Student: The target is a cyclophilin-like domain-containing protein from Bacillota: MFQILINGKAYDMEFAENKTSADIIQMLPLKLSMQAYLDIEYYAELPERPFFDEKATVMQAKEKALMYCREYNALVVVCRNHHDIFREVPVGRIIGNPSWENKLNSRIAAEIKVVSK

The starting design is a 75-residue minibinder: SAAEGFTEEELALAERVAREAAEEIRRENGGGRMTEEEILRAVRALFLRLRKKVPVNSARLIAQLAYDRLMAEQQ

A model of the two together, with the target as the first chain:
């Protein structure tokens, strides 16, 4: 079982089944200070470069998805549906309705971890 | 907004650079119609060149604006 904490609030989440996701799971727990890009996403560079699963890439980012962006070597939390010029790997999704603090905060604190049984 | 990392001056510059880049991309393609894949290839190449000279978010913004302009010009 996995959770993402966003500014201390815990949400259940799932990882997708691909080679990029598998590599990111091996980096857990992750504590990230994520920076806003416009009003569409938060991102933070990963401590290592995961395998880039090209066959899993998409250009459409859906709200509540976690994506991997090769160009930034970054984990991305998607705040609004959008179409990107980059092809990104969907690596997970947040279950529930997170508050992004839609007050144009420049950063959020994110923690991704395995939840014990 | 300034909380999102771009000043008004940075946005205006990005728009100008994106316009010039889109015009150059169109000229290099011979002025004809481009497929979306051709446009994507060109703006990704632009991003890679720009990120060597400007912050990564500025390079992304410029490349995205160029993409939007090229797509709009083709209807």
């Amino acid at each position: 079982m996995f959770q993402i904490l966003i500014n201390g609030k815990a949400y259940d989440m799932e990882f997708a089944e691909n080679k990029t996701s598998a590599d990111i799971i091996q980096m857990l727990p992750l504590k990230l200070s994520m920076q806003a890009y416009l009003d569409i996403e938060y991102y933070a560079e990963l401590p290592e470069r995961p395998f880039f699963d090209e066959k899993a890439t998409v250009m459409q980012a859906k709200e509540k998805a976690l994506m991997y962006c090769r160009e930034y070597n970054a984990l991305v939390v998607v705040c609004r549906n959008h179409h990107d010029i980059f092809r990104e790997v969907p690596v997970g999704r947040i279950i529930g309705n997170p508050s992004w603090e839609n007050k144009l905060n420049s950063r959020i604190a994110a923690e991704i971890k395995v939840v014990s049984k | 907004s300034a909380a999102e990392g771009f000043t008004e001056e940075e946005l205006a510059l990005a728009e100008r650079v994106a316009r010039e880049a889109a015009e150059e991309i169109r000229r290099e393609n011979g002025g004809g119609r481009m497929t979306e894949e051709e446009i994507l290839r060109a703006v990704r190449a632009l991003f890679l060149r720009l990120r060597k000279k400007v912050p990564v978010n500025s390079a992304r913004l410029i490349a995205q604006l160029a993409y939007d302009r090229l797509m709009a010009e083709q209807q």

How does it sit on the target?

Tutor: Mainly through helices 2 and 3. The structures and outcomes here are computed predictions, so real binding may differ. On binder helix 2, L40 rests against target M59 and I85, V43 against I85, and F47 against E71 and F86. Binder R44 and R51 hydrogen-bond to the target backbone at I85 and E71, respectively.

On binder helix 3, R60 lies against target Y37, Y72 and F86 and forms salt bridges with E41 and D84. Binder N57 touches target Y37 and hydrogen-bonds to Y43 and Y72. Binder V56 meets target Y72, binder Y67 meets target I85, and F6, in a binder loop, covers target Y37 and L38.

Student: Taking that as the working design, which way would the binder substitutions V43K and A63P move binding?

Tutor: Sharply downward, in the prediction. V43 rests on target I85 and A63 grazes it, but this candidate has no reliable placement. Lysine puts a charge beside a hydrophobic side chain, and proline tends to disrupt helices, so either could be responsible.

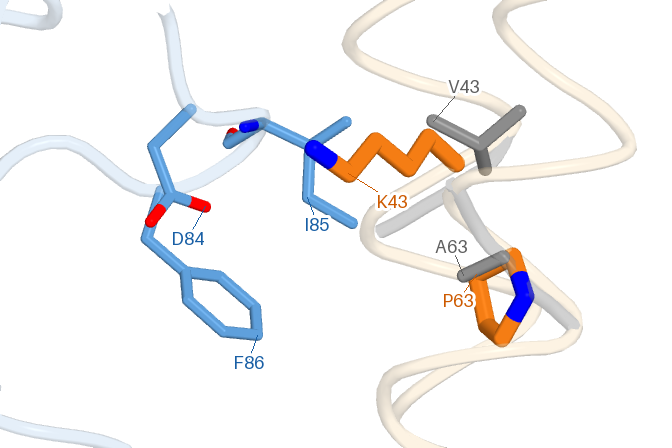
V43K and A63P laid onto the earlier pose near target D84, I85 and F86, with old side chains gray, new ones orange and target residues blue. Each close-up shows one of several predicted models, with close polar atoms joined by dashes; the description keeps to bonds found in a majority of the models.

Student: What would you expect from Q64V with Y67F?

Tutor: Expect much weaker binding. Q64 skims target H83, D84 and I85, and Y67 leans on I85. Both substitutions remove polar groups, which may matter beside this loop, but the new arrangement is too uncertain to show a cause.

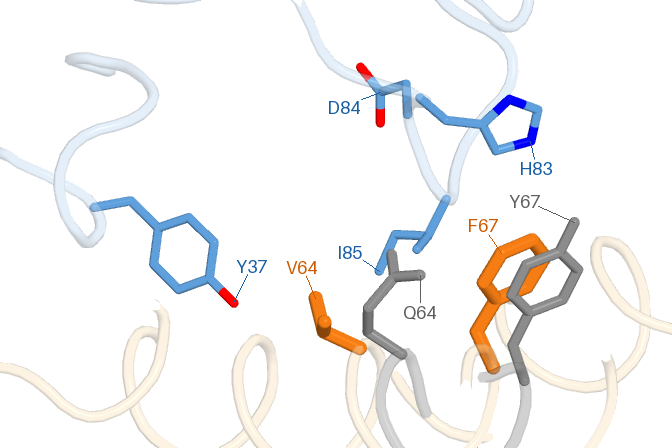
Q64V and Y67F near target Y37, H83, D84 and I85.

Student: If built, would a candidate with L40A and V43E beat the working design?

Tutor: Probably not; it is predicted to fall far short. L40 and V43 together cover target M59 and I85, and no dependable fit emerges without them. Shrinking one and charging the other plausibly spoils that hydrophobic match.

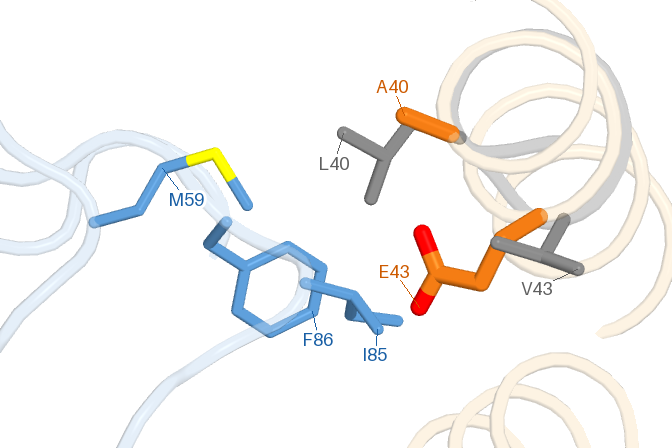
L40A and V43E laid onto the earlier pose, with target M59, I85 and F86.

Student: Would V56H with Q64E be a step backward?

Tutor: No, a large predicted step forward, and both enter the working design. H56 keeps valine's contact with target Y72 and adds Y43, as suits a ring among aromatics. Where Q64 only skims the surface, E64 lies against target Y37 and I85 and hydrogen-bonds to Y37. A carboxylate accepts hydrogen bonds well, perhaps offsetting the like charge of target D84 nearby. Among other shifts, binder N57 trades its bond to target Y72 for one to the A36 backbone. Neither substitution can take sole credit.

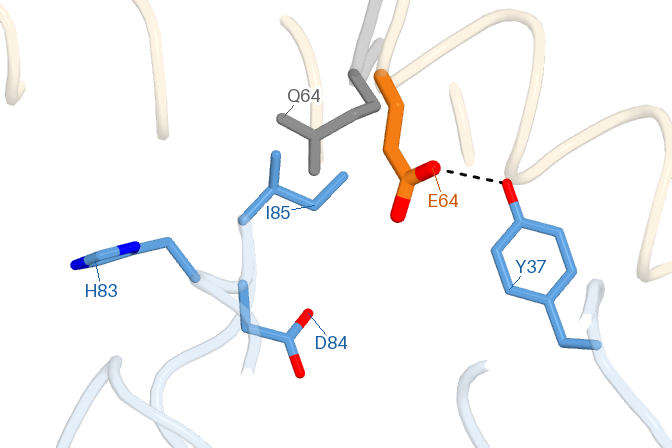
Q64E beside target Y37, H83, D84 and I85.

Student: In what direction, if any, would A63V and E64D move binding?

Tutor: Predicted binding stays about level, so the working design stands. The shorter D64 keeps the hydrogen bond to target Y37 but stops nestling against Y37 and I85, while V63 meets I85 more fully than alanine does. Those changes may cancel.

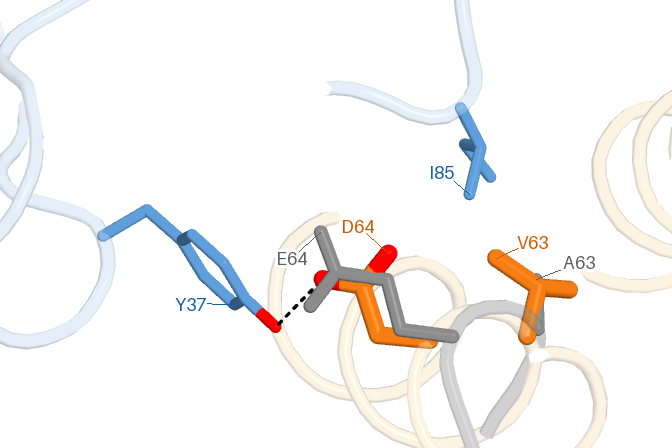
E64D and A63V with target Y37 and I85.

Student: What should I expect from H56W and N57S?

Tutor: Expect weaker binding, likely. W56 touches target Y43 and Y72 just as histidine does. S57, though, hardly reaches target Y37 and Y43, and lacks asparagine's hydrogen bonds to A36 and Y43. Serine may be too short, although tryptophan's bulk could contribute.

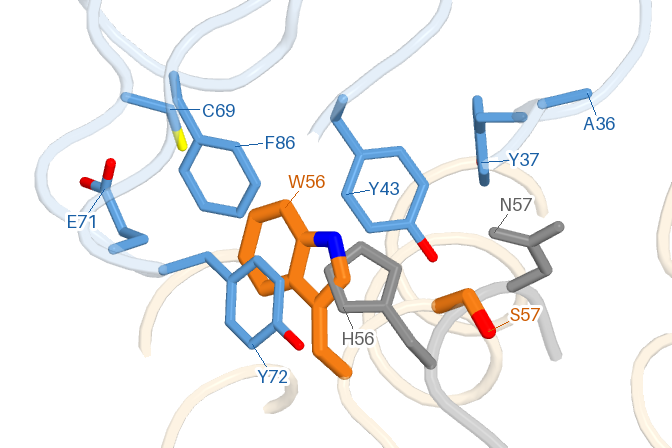
H56W and N57S among target A36, Y37, Y43 and Y72.

Student: Would a candidate carrying A3P and L61I outdo the working design?

Tutor: Probably not; they are predicted to be about even, and neither substitution is kept. A3 touches target K103, whereas P3 just brushes L38. I61 loses the backbone hydrogen bond that L61 makes to target Y37. Those contacts seem dispensable here.

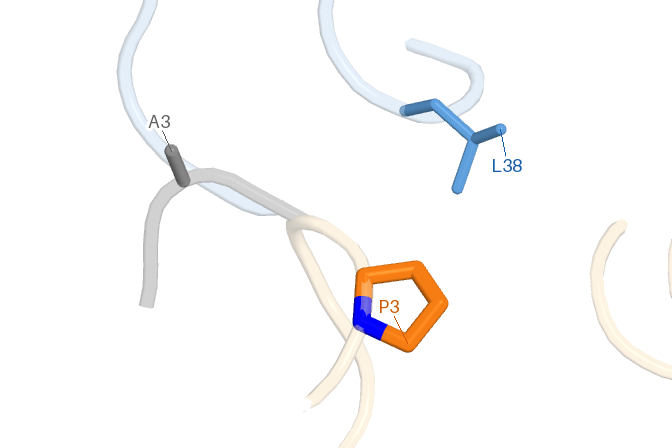
A3P near target L38, with the old binder laid onto the new pose.

Student: Would E4P with N29H set the binder back?

Tutor: No, predicted binding improves, and both join the working design. E4 touches target L38, while P4 covers both L38 and D39. Proline may steady the binder loop, and it removes a negative charge near an aspartate. Binder position 29, on helix 1, has no lasting target contact either way, so P4 is the likelier cause, though it isn't isolated.

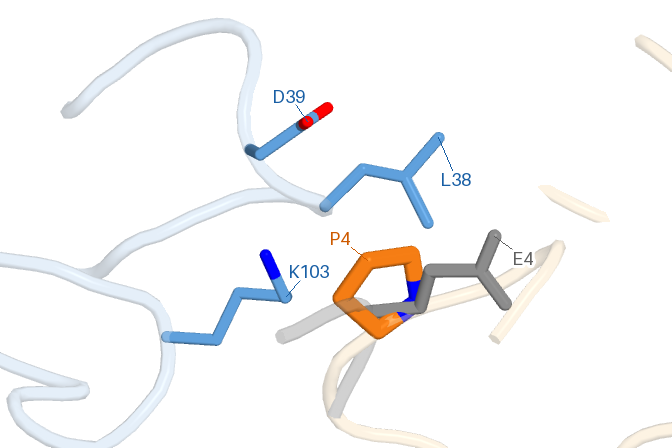
E4P with target L38, D39 and K103.

Student: Which way would R60V and E64D take binding?

Tutor: Far downward, by prediction, with no trustworthy docking. Valine cannot reproduce R60's salt bridges to target E41 and D84 or its hydrogen bond to Y72. Since E64D is tolerated alongside A63V, losing arginine is the stronger suspect.

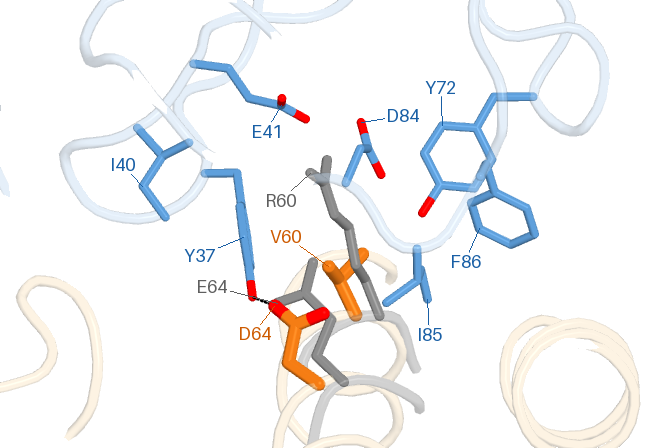
R60V and E64D among target Y37, E41, Y72, D84 and F86.

Student: What would you anticipate from L40I and L61G?

Tutor: Expect much weaker binding. I40 keeps leucine's contact with target M59 but lets go of I85, and G61 loses the backbone bond to target Y37. That bond also disappears with L61I at no evident cost, so poorer coverage of I85, or glycine loosening helix 3, is more plausible.

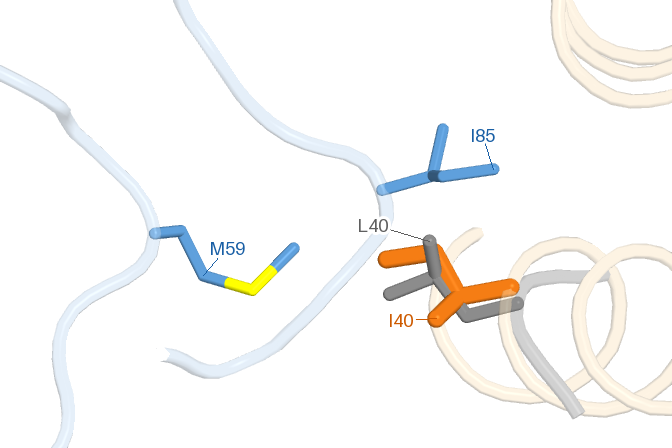
L40I beside target M59 and I85.

Student: Suppose P4Y and F47V were built in. Would that beat the working design?

Tutor: Probably not; predicted binding falls far short. Y4 still meets target L38 and D39, and V47 still meets Y72 and F86, so their partners don't explain it. Elsewhere, binder R44 leaves target F86 and binder R60 loses its bond to target Y72. The smaller valine may support that aromatic cluster poorly.

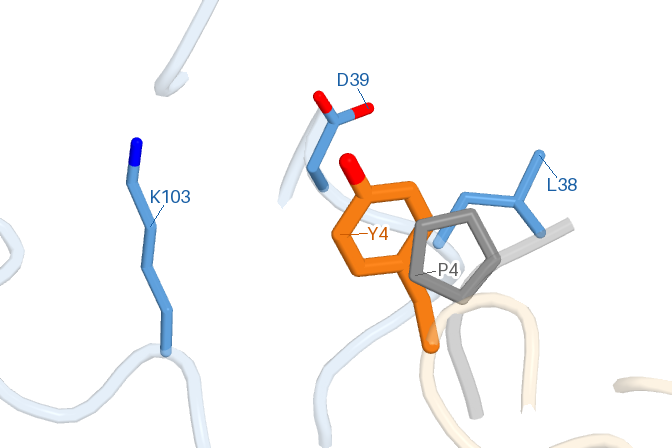
P4Y with target L38, D39 and K103.

Student: Would N57M with R60Q be a step backward?

Tutor: Yes, modelled binding worsens greatly, and the binder finds no convincing position. Methionine lacks the amide N57 offers target A36 and Y43, and glutamine lacks the charge R60 offers target E41 and D84. Either loss could matter.

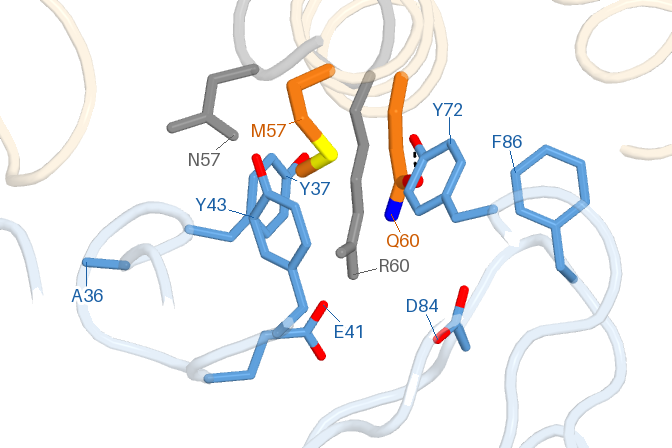
R60Q and N57M among target A36, Y37, E41, Y43 and D84.

Student: Where would R51K and N57D move binding?

Tutor: Steeply downward, as predicted. R51 lies against target Y72, whereas K51 merely grazes E71. D57 hydrogen-bonds to target Y43 and Y72 but loses the A36 backbone, perhaps because aspartate cannot donate a hydrogen bond as asparagine can. The two effects can't be separated.

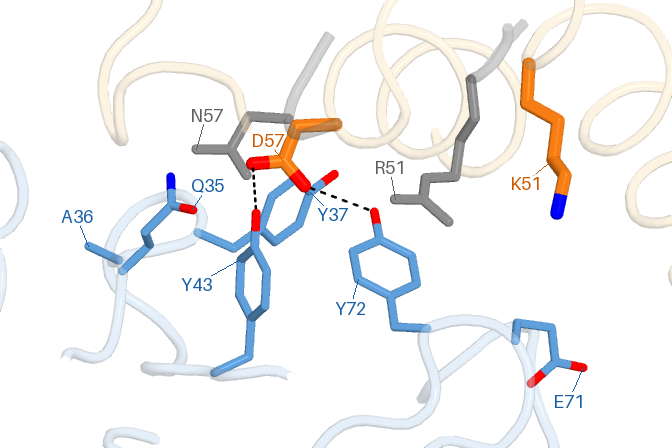
N57D and R51K near target A36, Y37, Y43, E71 and Y72.

Student: What would you expect with R44N and E64Q?

Tutor: Expect binding to weaken greatly. N44 retains arginine's bond to the target I85 backbone but no longer reaches F86. Q64 gives up glutamate's hydrogen bond and close fit with target Y37. Binder H56 also leaves target Y43, and binder N57 loses target A36, suggesting a wider shift in how the helices sit.

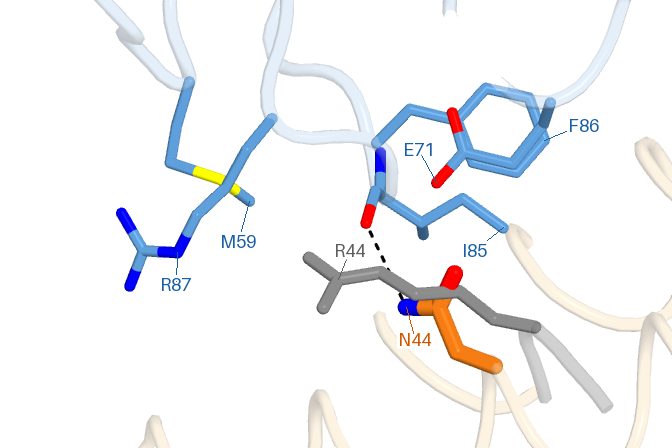
R44N with target M59, E71, I85, F86 and R87.

Student: Would a candidate with N57I and E64Y surpass the working design?

Tutor: Probably not; it is predicted to be far weaker, with no settled placement. Isoleucine cannot supply N57's side-chain hydrogen bonds, and tyrosine may be too bulky for E64's place against target Y37 and I85.

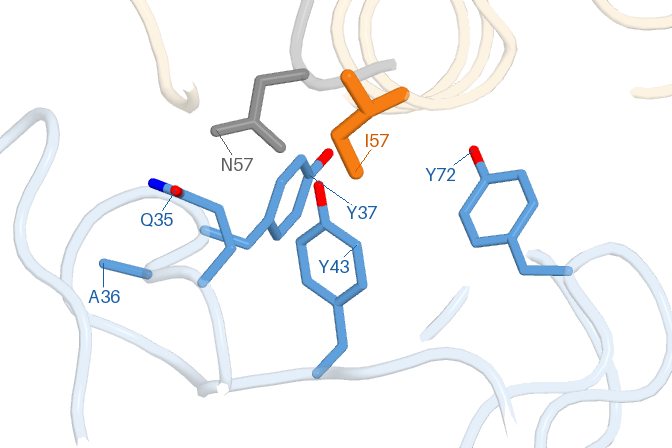
N57I near target Q35, A36, Y37, Y43 and Y72.

Student: Would F6Y with L61D lose ground?

Tutor: Yes, predicted binding worsens. F6 rests on target L38, but Y6 has no steady partner, and binder P4 comes away from target L38 and D39. D61 hydrogen-bonds to target Y37, as L61 does through a backbone bond. Release of the binder loop may explain the drop, though either substitution could cause it.

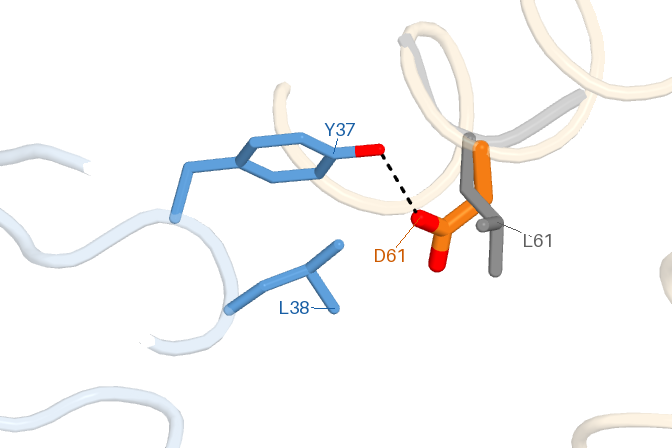
L61D beside target Y37 and L38.

Student: In what direction would L48Y and R60F shift binding?

Tutor: Far downward, in the prediction. L48 only brushes target E71, while Y48 reaches F86, and F60 lies against target Y37, I85 and F86. But R60's salt bridges and its bond to target Y72 are gone. Added hydrophobic contact apparently cannot replace them.

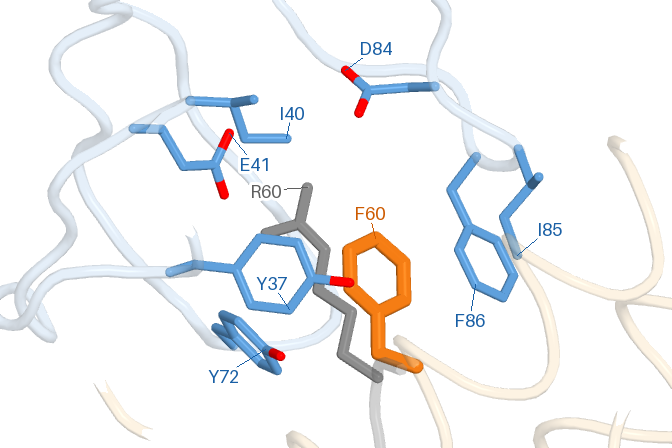
R60F among target Y37, E41, Y72, D84, I85 and F86.

Student: Which design comes out best overall?

Tutor: The one carrying E4P, N29H, V56H and Q64E. It is predicted to bind far better than the start, with a confidently modelled interface: SAAPGFTEEELALAERVAREAAEEIRREHGGGRMTEEEILRAVRALFLRLRKKVPHNSARLIAELAYDRLMAEQQ

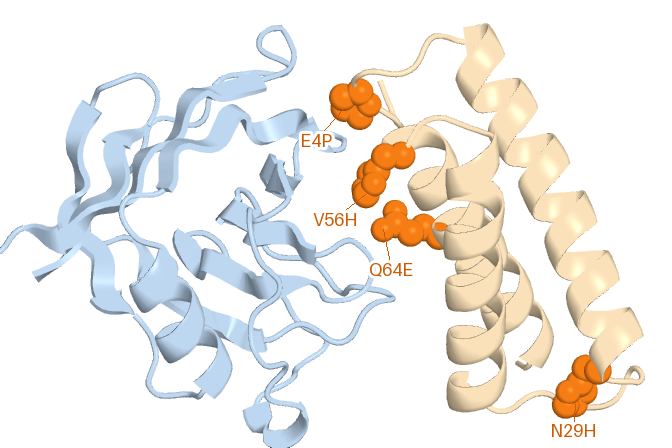
The whole final complex, with the target pale blue, the binder pale orange and side chains that differ from the start as orange spheres.

Student: So what does this target want from a binder?

Tutor: The predictions favor polar side chains on helix 3, set among the target's tyrosines. Binder R60 pairs with target E41 and D84, and binder N57 bonds to target A36 and Y43. They also favor histidine at 56 against target Y43 and Y72, together with an acid at 64 bonding to target Y37.

Around that center, they favor hydrophobic cover from binder L40 and Y67 over the target's M59 and I85 patch, aromatic F47 against target Y72 and F86, and long arginines at 44 and 51. In the binder loop, proline at 4 and phenylalanine at 6 suit target L38.

Because the substitutions come in pairs, these individual preferences are inferences. Still, the predictions argue against replacing binder R60 or N57, charging position 43, shrinking 40 or 47, or putting proline or glycine into helix 3.